# Shaping a minibinder for peptide deformylase

The starting design is a helical minibinder of 67 residues, set against peptide deformylase from Actinomycetota.

Target: MSLLEVVTLPGEILSRKASQIAEIDDQIRDLAASMVELMYNSPGCVGLAANQVGRSESLFVLDVSSHKKTTTGHGLVVMLNPELIHVSDLETMREGCMSVPDLTGDVKRARSIVVRGQDLTGQAAVFETDGFEARAFQHEIDHLNGLLFIDRVDSPSGLHQRRRYL

Starting binder: RRLTEEELEAIIEDEEFSRRYPILKSLIEAADRGDESAMREYKRIMGKLTSAELLAVVLLMEEEAAR

This is the structural model for those sequences.
Amino acid sequence: MSLLEVVTLPGEILSRKASQIAEIDDQIRDLAASMVELMYNSPGCVGLAANQVGRSESLFVLDVSSHKKTTTGHGLVVMLNPELIHVSDLETMREGCMSVPDLTGDVKRARSIVVRGQDLTGQAAVFETDGFEARAFQHEIDHLNGLLFIDRVDSPSGLHQRRRYL
Amino acid sequence: RRLTEEELEAIIEDEEFSRRYPILKSLIEAADRGDESAMREYKRIMGKLTSAELLAVVLLMEEEAAR
């Protein structure tokens, strides 16, 4: 079924670590395609992790090209089994997430990262990225580790009422 | 998403929420001062709330701080 729905707090799967993908089959390809479709059909959404749609696979999709402050980027990214291998230059910025529909938070993340994983063909993929795209990668990788942006807020006073996006 | 004032009022007036709120407020204030064990306990409880309930905690604390 290609129709996916977003899981919101307190959905248990949001706090589980994703399972590594050993074999890329049609189910994984179909899941990725459905996640991409959901991401593009969701106003303001630049990334989506599999556990946000009720799946346990270590997979996310991301495209920050619609974001006004993005100066560079890799366009549509579909990444399996991602791992951050380098981070630097911490910066605090406001984040929101469809799985936490009522709040935003001030989250400290690296401005520059190197991340590795695999693409849908199973080939190794390595991204060096910065800025908003780097933040989006870290946000999605956190989902796959069972973490939400609210877990990263340095102080609970850094949680705020979400302004309307739609 | 948008929450209605009625939904927020129902959460705030709930007996269970009213009993837990002072405890959550104390944990949040301690975590804001750097108490790591308060932060851990706050995060444990936070994961069991709906986002609407968590927003209600934030709004109540903001309202009280504005006095």

The binder's second and third helices sit around the target's Pro156, and the third also reaches Ile150 and Asp151. The fourth lies along target residues Val100 to Leu103, extending to Leu159 and Gln161.

Every structure and outcome here is computed, and none has been tested by experiment. Each mutant is made from, and compared with, the best design so far. Changed residues belong to the binder, and the partners they touch belong to the target.

## D32I/K43Y/V58W

Q: Asp32 hydrogen-bonds to Ser155, Lys43 bonds to the Asp151 backbone, and Val58 packs against Leu159. How do bulkier, less polar residues fare?

A: This mutant is predicted to weaken binding greatly. No reliable pose emerges, so lost hydrogen bonds and crowding are only possible causes.

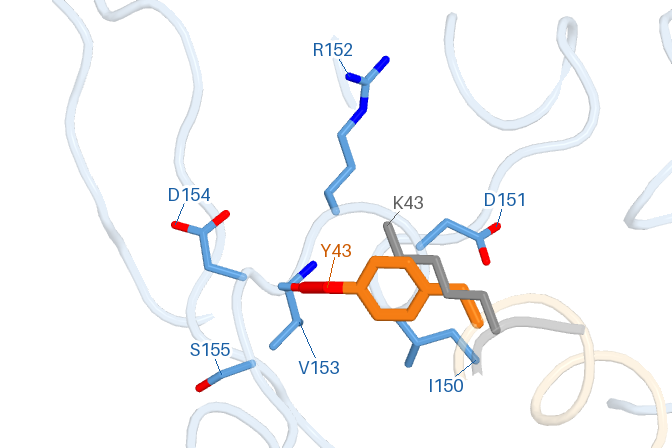
K43Y near target Asp151 and Val153, with the old side chain gray, the new one orange and target residues blue. Here and below, any dashes link polar atoms that lie close in one sampled model; only those that persist from model to model count as bonds in the text.

## L54E/L59Y

Q: Leu54 rests on Leu103, while Leu59 grazes Gln161. What do glutamate and tyrosine do here?

A: They underperform badly in silico, with no dependable placement. A charge against greasy Leu103 is plausibly costly.

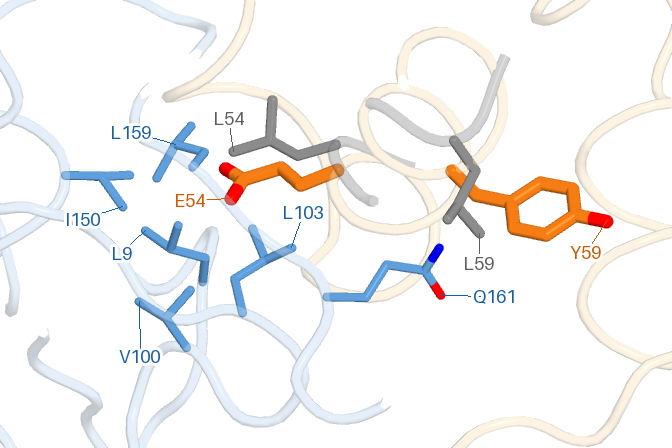
L54E/L59Y near target Leu103, Leu159 and Gln161.

## R2S/A31G/G47R

Q: Arg2 has no steady partner, Ala31 packs against Pro156, and Gly47 brushes Pro10. What follows from shortening the first two and lengthening the third?

A: The mutant outperforms by a wide margin in silico and becomes the best design so far. Arg47 forms a salt bridge with Asp151, packs against it and Leu148, and hydrogen-bonds to Ser15 and the backbones of Leu14 and Gly146. Ser2 only skims Arg162 and Gly31 loses its contact, so arginine is the likeliest contributor, though it is not tested alone.

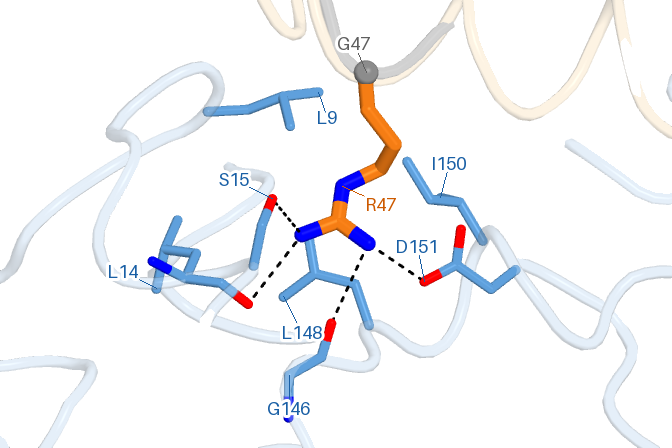
G47R among target Leu14, Ser15, Gly146, Leu148 and Asp151.

## R47Y/L49N/L54Q

Q: Arg47 holds its network around Asp151, Leu49 grazes Leu9 and Pro10, and Leu54 now contacts Leu103, Ile150 and Leu159. Can tyrosine and two amides substitute?

A: Predicted binding weakens sharply. The pose is uncertain, but losing a salt bridge and hydrophobic packing together could explain the drop.

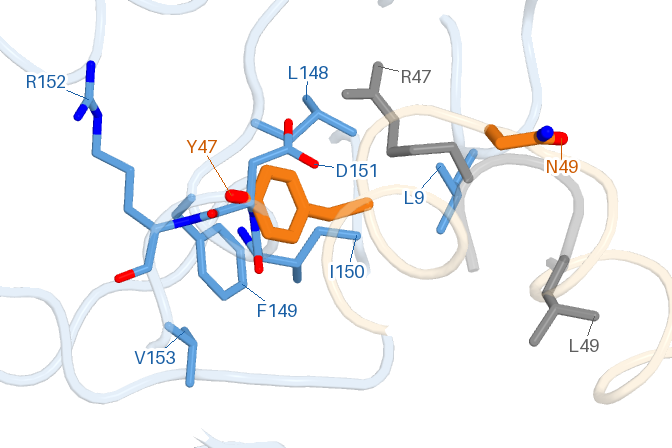
R47Y/L49N laid onto the earlier design's pose, near target Leu9, Leu148 and Asp151.

## S2E/R47E/L55S

Q: Ser2 skims Arg162, Arg47 pairs with Asp151, and Leu55 lies against Asp102, Leu103 and Gln161. What happens with two acids and a serine?

A: The mutant heavily underperforms in silico and cannot be placed with confidence. Glu47 may repel Asp151, while serine offers little of leucine's packing surface.

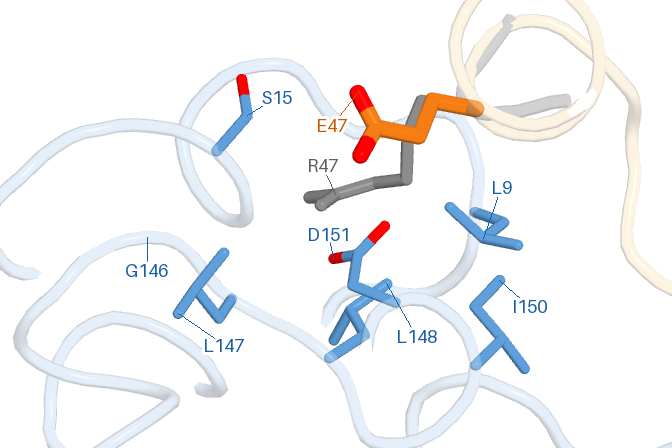
R47E near target Ser15, Leu148 and Asp151.

## S2E/R47G

Q: Ser2 lies at the edge by Arg162, and Arg47 reaches Ser15 and Asp151. How does glutamate at 2 combine with restoring glycine at 47?

A: The pair is predicted to weaken binding. Glu2 brushes Gln161 and Arg164, and Gly47 merely grazes Leu9 and Pro10. The binder's Met46 also leaves Ile150 and Asp151, suggesting that a side chain at 47 helps seat this helix.

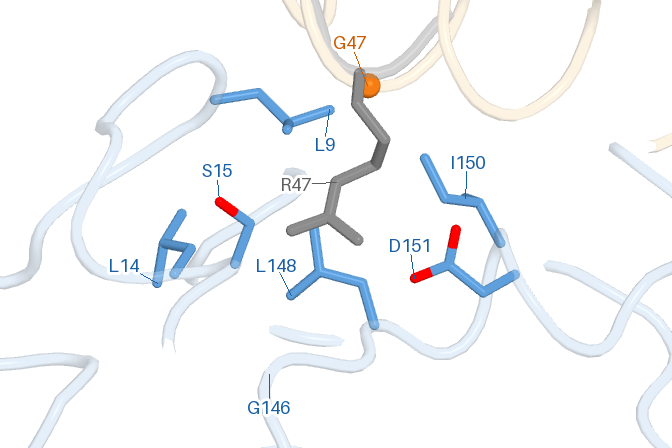
R47G near target Leu9, Ser15 and Asp151.

## S2D/L54Y/L55Q

Q: Ser2 is close to Arg162, and both leucines press on Leu103. What comes of making all three more polar?

A: A large loss of binding is predicted. Asp2 gains a salt bridge with Arg163, but the binder shifts, with Tyr54 keeping only Leu103 and Gln55 only Gln161. The new charge pair apparently cannot make up for the thinner packing.

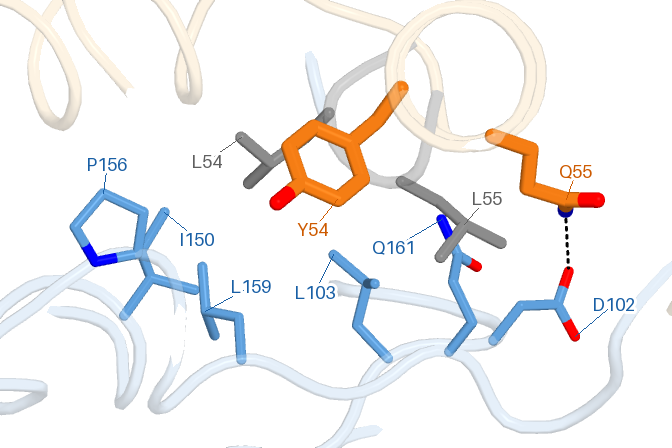
L54Y/L55Q near target Leu103, Ile150, Leu159 and Gln161.

## R47E/S51Y

Q: Arg47 bridges to Asp151, while Ser51 nestles against Val100, Pro101 and Asp102, hydrogen-bonding to the last. How do an acid and a ring compare?

A: They underperform severely in silico. The pose moves, and although Tyr51 still bonds to Asp102, Glu47 finds no steady partner. The binder's Lys43 and Met46 also lose Asp151, consistent with charge repulsion, though tyrosine's bulk may contribute.

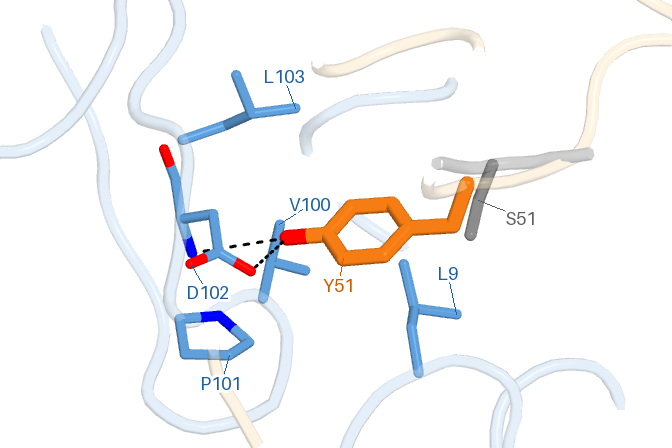
S51Y near target Leu9, Val100 and Asp102, with the old binder laid onto the new pose.

## D32F/M46F/L55F

Q: Asp32 bonds to Ser155, Met46 covers Ile150 and Asp151, and Leu55 meets Asp102, Leu103 and Gln161. What does phenylalanine do at each?

A: The three changes are predicted to weaken binding considerably. Phe32 packs along Asp154 to Pro156, and Phe55 against Leu103, His160 and Gln161, but Phe46 only brushes Leu9. A rigid ring may not fit where flexible methionine does.

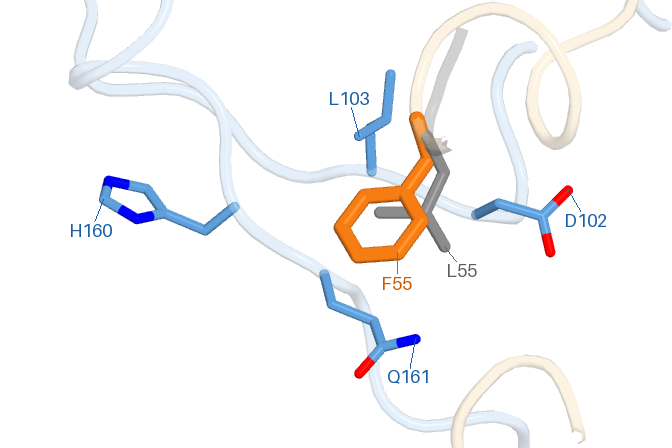
L55F beside target Leu103, His160 and Gln161.

## D32N/M46A/V58L

Q: Asp32 contacts Ser155, Met46 contacts Ile150 and Asp151, and Val58 contacts Leu159. How do an amide, a shorter side chain and a longer one combine?

A: This mutant underperforms in silico. Asn32 keeps Ser155 and adds a bond to the Ser157 backbone, and Leu58 keeps Leu159. Ala46 has no steady contact, making lost methionine packing the likeliest cost.

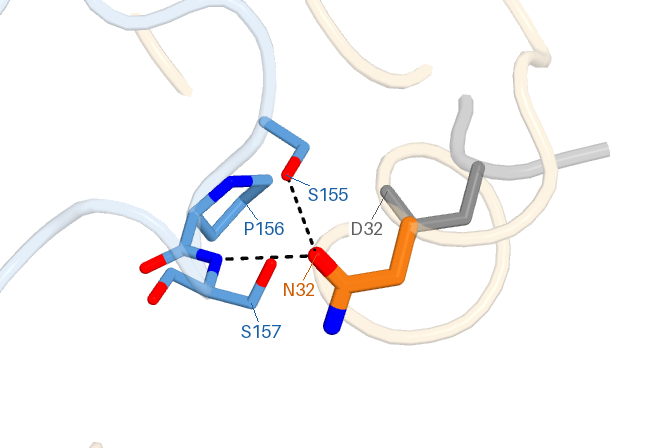
D32N beside target Ser155, Pro156 and Ser157.

## Y42W/S51T/L55Q

Q: Tyr42 rests on Pro156, while Ser51 and Leu55 both meet Asp102. What is the effect of tryptophan, threonine and glutamine?

A: Binding is predicted to weaken. Trp42 stays on Pro156, while Thr51 and Gln55 bond to the backbones of Leu9 and Pro101, respectively. The binder's positions 51 and 52 both lose their hydrogen bonds to Asp102, which may outweigh those gains.

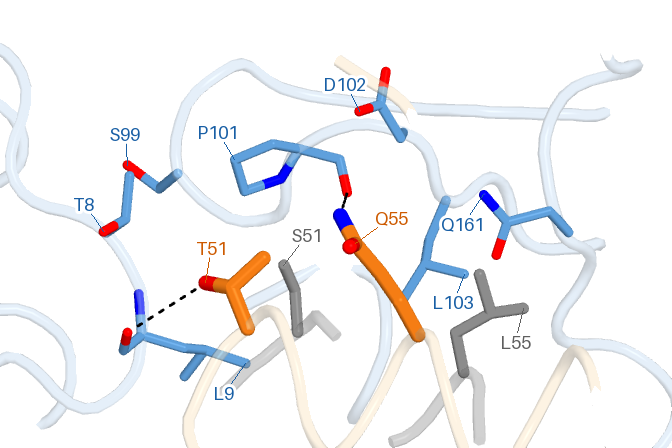
S51T/L55Q near target Leu9, Pro101, Asp102 and Leu103.

## R47Y/T50I/S51M

Q: Arg47 engages Asp151, Thr50 skims Leu9 and Pro10, and Ser51 bonds to Asp102. How does a more hydrophobic stretch behave?

A: It underperforms drastically in silico and yields no trustworthy pose. Removing polar partners for both target aspartates is a plausible cause.

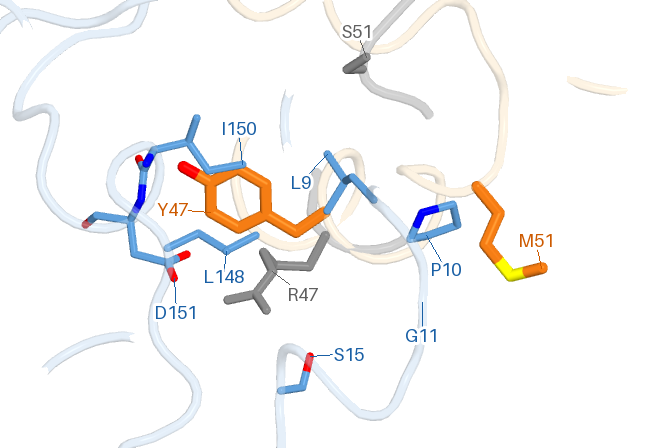
R47Y/S51M laid onto the earlier design's pose, near target Leu9, Ser15 and Asp151.

## S2N/A52K/E62K

Q: Ser2 grazes Arg162, the Ala52 backbone bonds to Asp102, and Glu62 brushes Leu159. What do asparagine and two lysines bring?

A: Predicted binding is essentially unchanged, and the mutant is not kept. Asn2 packs against Gln161, Lys52 adds a salt bridge with Asp102, and Lys62 bonds to the Leu159 backbone. These extra contacts do not explain the flat result.

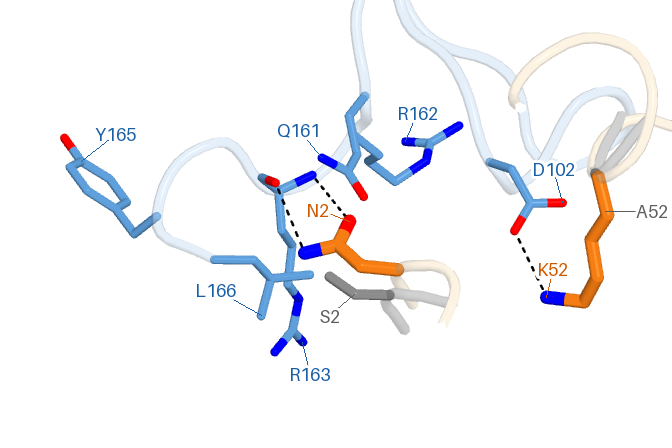
S2N/A52K near target Asp102, Gln161 and Arg162.

## R47N/L49I/V58A

Q: Arg47 spans Ser15 and Asp151, Leu49 skims Leu9 and Pro10, and Val58 meets Leu159. What follows from shortening 47 and 58 and reshaping 49?

A: The mutant is predicted to weaken binding markedly. Asn47 bonds only to Asp151, Ile49 remains marginal, and Ala58 trades Leu159 for Pro156. Asparagine may be too short to span the site.

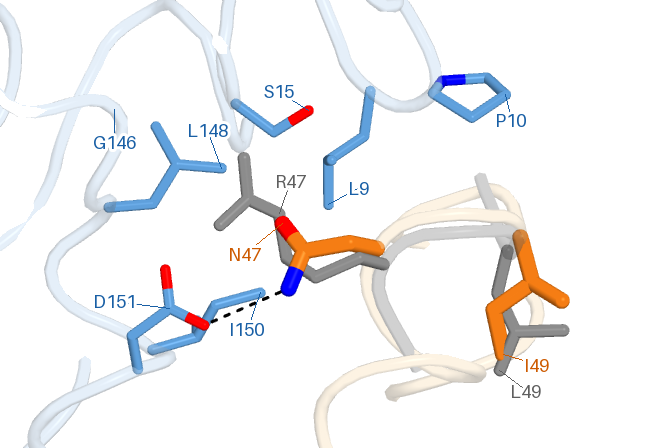
R47N/L49I near target Leu9, Pro10, Ser15 and Asp151.

## S2M/R47H

Q: Ser2 lightly touches Arg162, and Arg47 contacts Ser15, Leu148 and Asp151, among others. How do methionine and histidine compare?

A: They perform about equally in silico, so the best design so far stays. Met2 packs against Gln161, while His47 hydrogen-bonds to Ser15 and Asp151 and retains Leu148. Spanning those partners may matter more than the salt bridge itself.

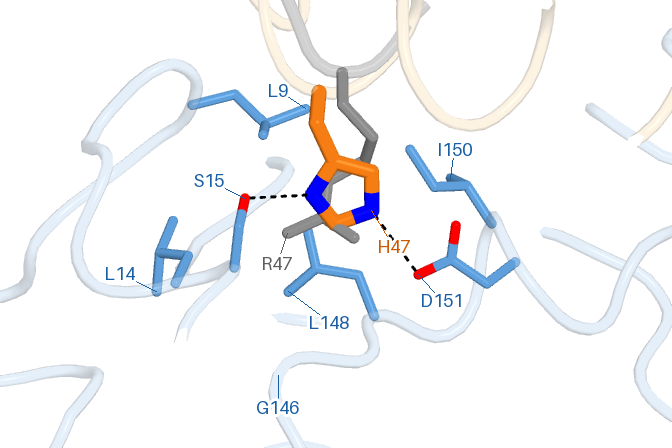
R47H among target Ser15, Leu148 and Asp151.

## I28F/L49F

Q: Ile28 packs against Pro156, and Leu49 brushes Leu9 and Pro10. What do aromatic rings do here?

A: The pair underperforms in silico. Both rings keep the old partners, but the binder's Met46 and Arg47 lose packing on Asp151, and its Leu54 leaves Ile150. The added bulk may disturb neighboring side chains.

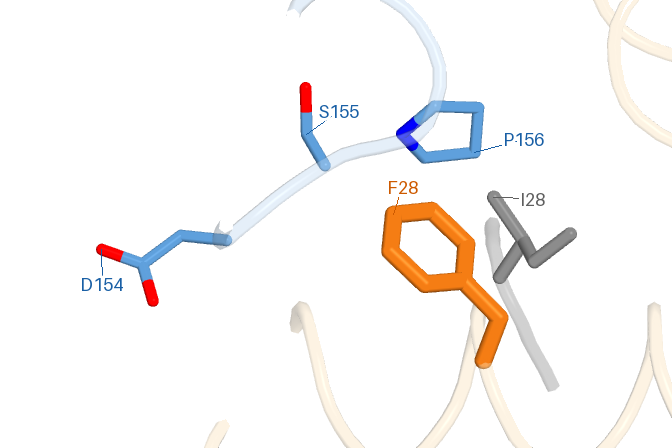
I28F beside target Asp154, Ser155 and Pro156.

## D32N/M39L

Q: Asp32 bonds to Ser155, while Met39 just reaches Asp154. What do two conservative changes do?

A: They are predicted to strengthen binding, giving a new best design so far. Asn32 packs against Pro156 and bonds to the Ser157 backbone, Leu39 lies along Asp154 to Pro156, and the binder's Lys43 gains Val153. A closer fit here probably outweighs some packing lost elsewhere, though neither change is isolated.

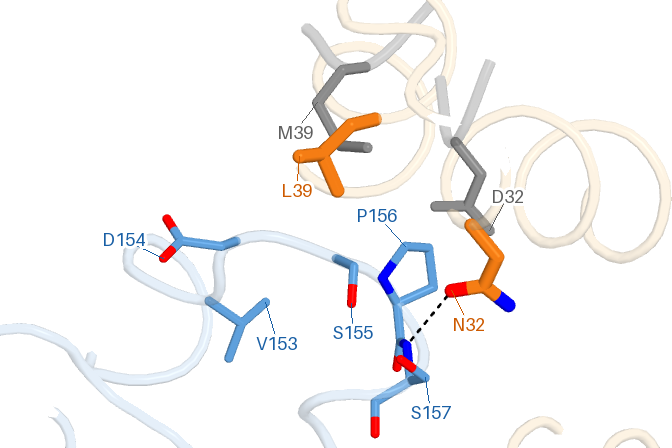
D32N/M39L along target Asp154, Ser155, Pro156 and Ser157.

## K43E/L49N

Q: Lys43 packs against Asp151 and Val153 and bonds to their backbones, while Leu49 grazes Leu9 and Pro10. How do glutamate and asparagine fare?

A: A steep fall in binding is predicted. Glu43 loses those hydrogen bonds and puts a negative charge beside Asp151, the probable cause, since Asn49 remains peripheral.

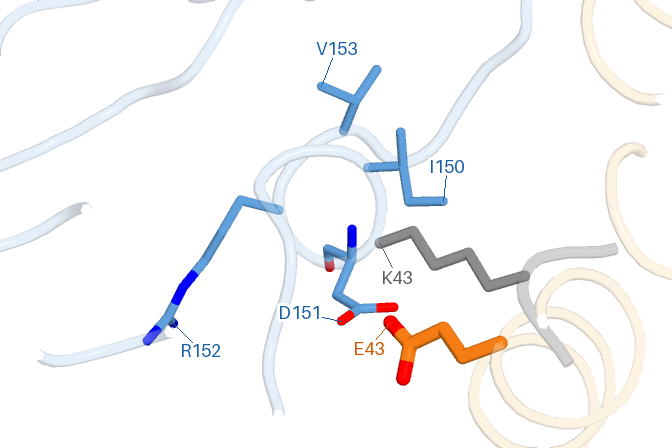
K43E near target Asp151 and Val153.

## What this target wants

The best design overall carries R2S/A31G/D32N/M39L/G47R. It far outperforms the start in silico and has a confidently modelled interface.

Final binder: RSLTEEELEAIIEDEEFSRRYPILKSLIEAGNRGDESALREYKRIMRKLTSAELLAVVLLMEEEAAR

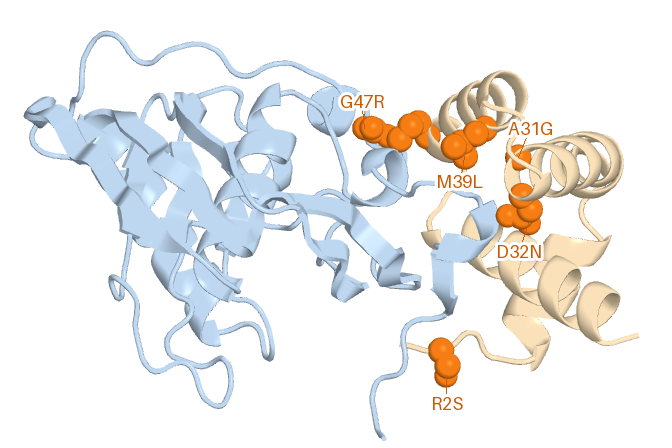
The final complex, with the target pale blue, the binder pale orange and side chains that differ from the start as orange spheres.

Around the target's Asp151, the predictions favor hydrogen-bond donors with reach: lysine at binder position 43, and arginine or perhaps histidine at 47, where it can also meet Ser15. Methionine at 46 covers neighboring Ile150.

Near the target's Asp102 and Leu103, they favor a small serine at binder position 51, leucines at 54 and 55, and valine at 58. The target's Pro156 is best surrounded by the binder's Ile28, Asn32, Leu39 and Tyr42.

Because changes come in groups, individual effects remain inferences. The predictions nevertheless argue against acids at binder positions 43 and 47, polar replacements at 54 and 55, alanine or phenylalanine at 46, and bulk at 51. Extra contacts at the margins bring no clear computed benefit.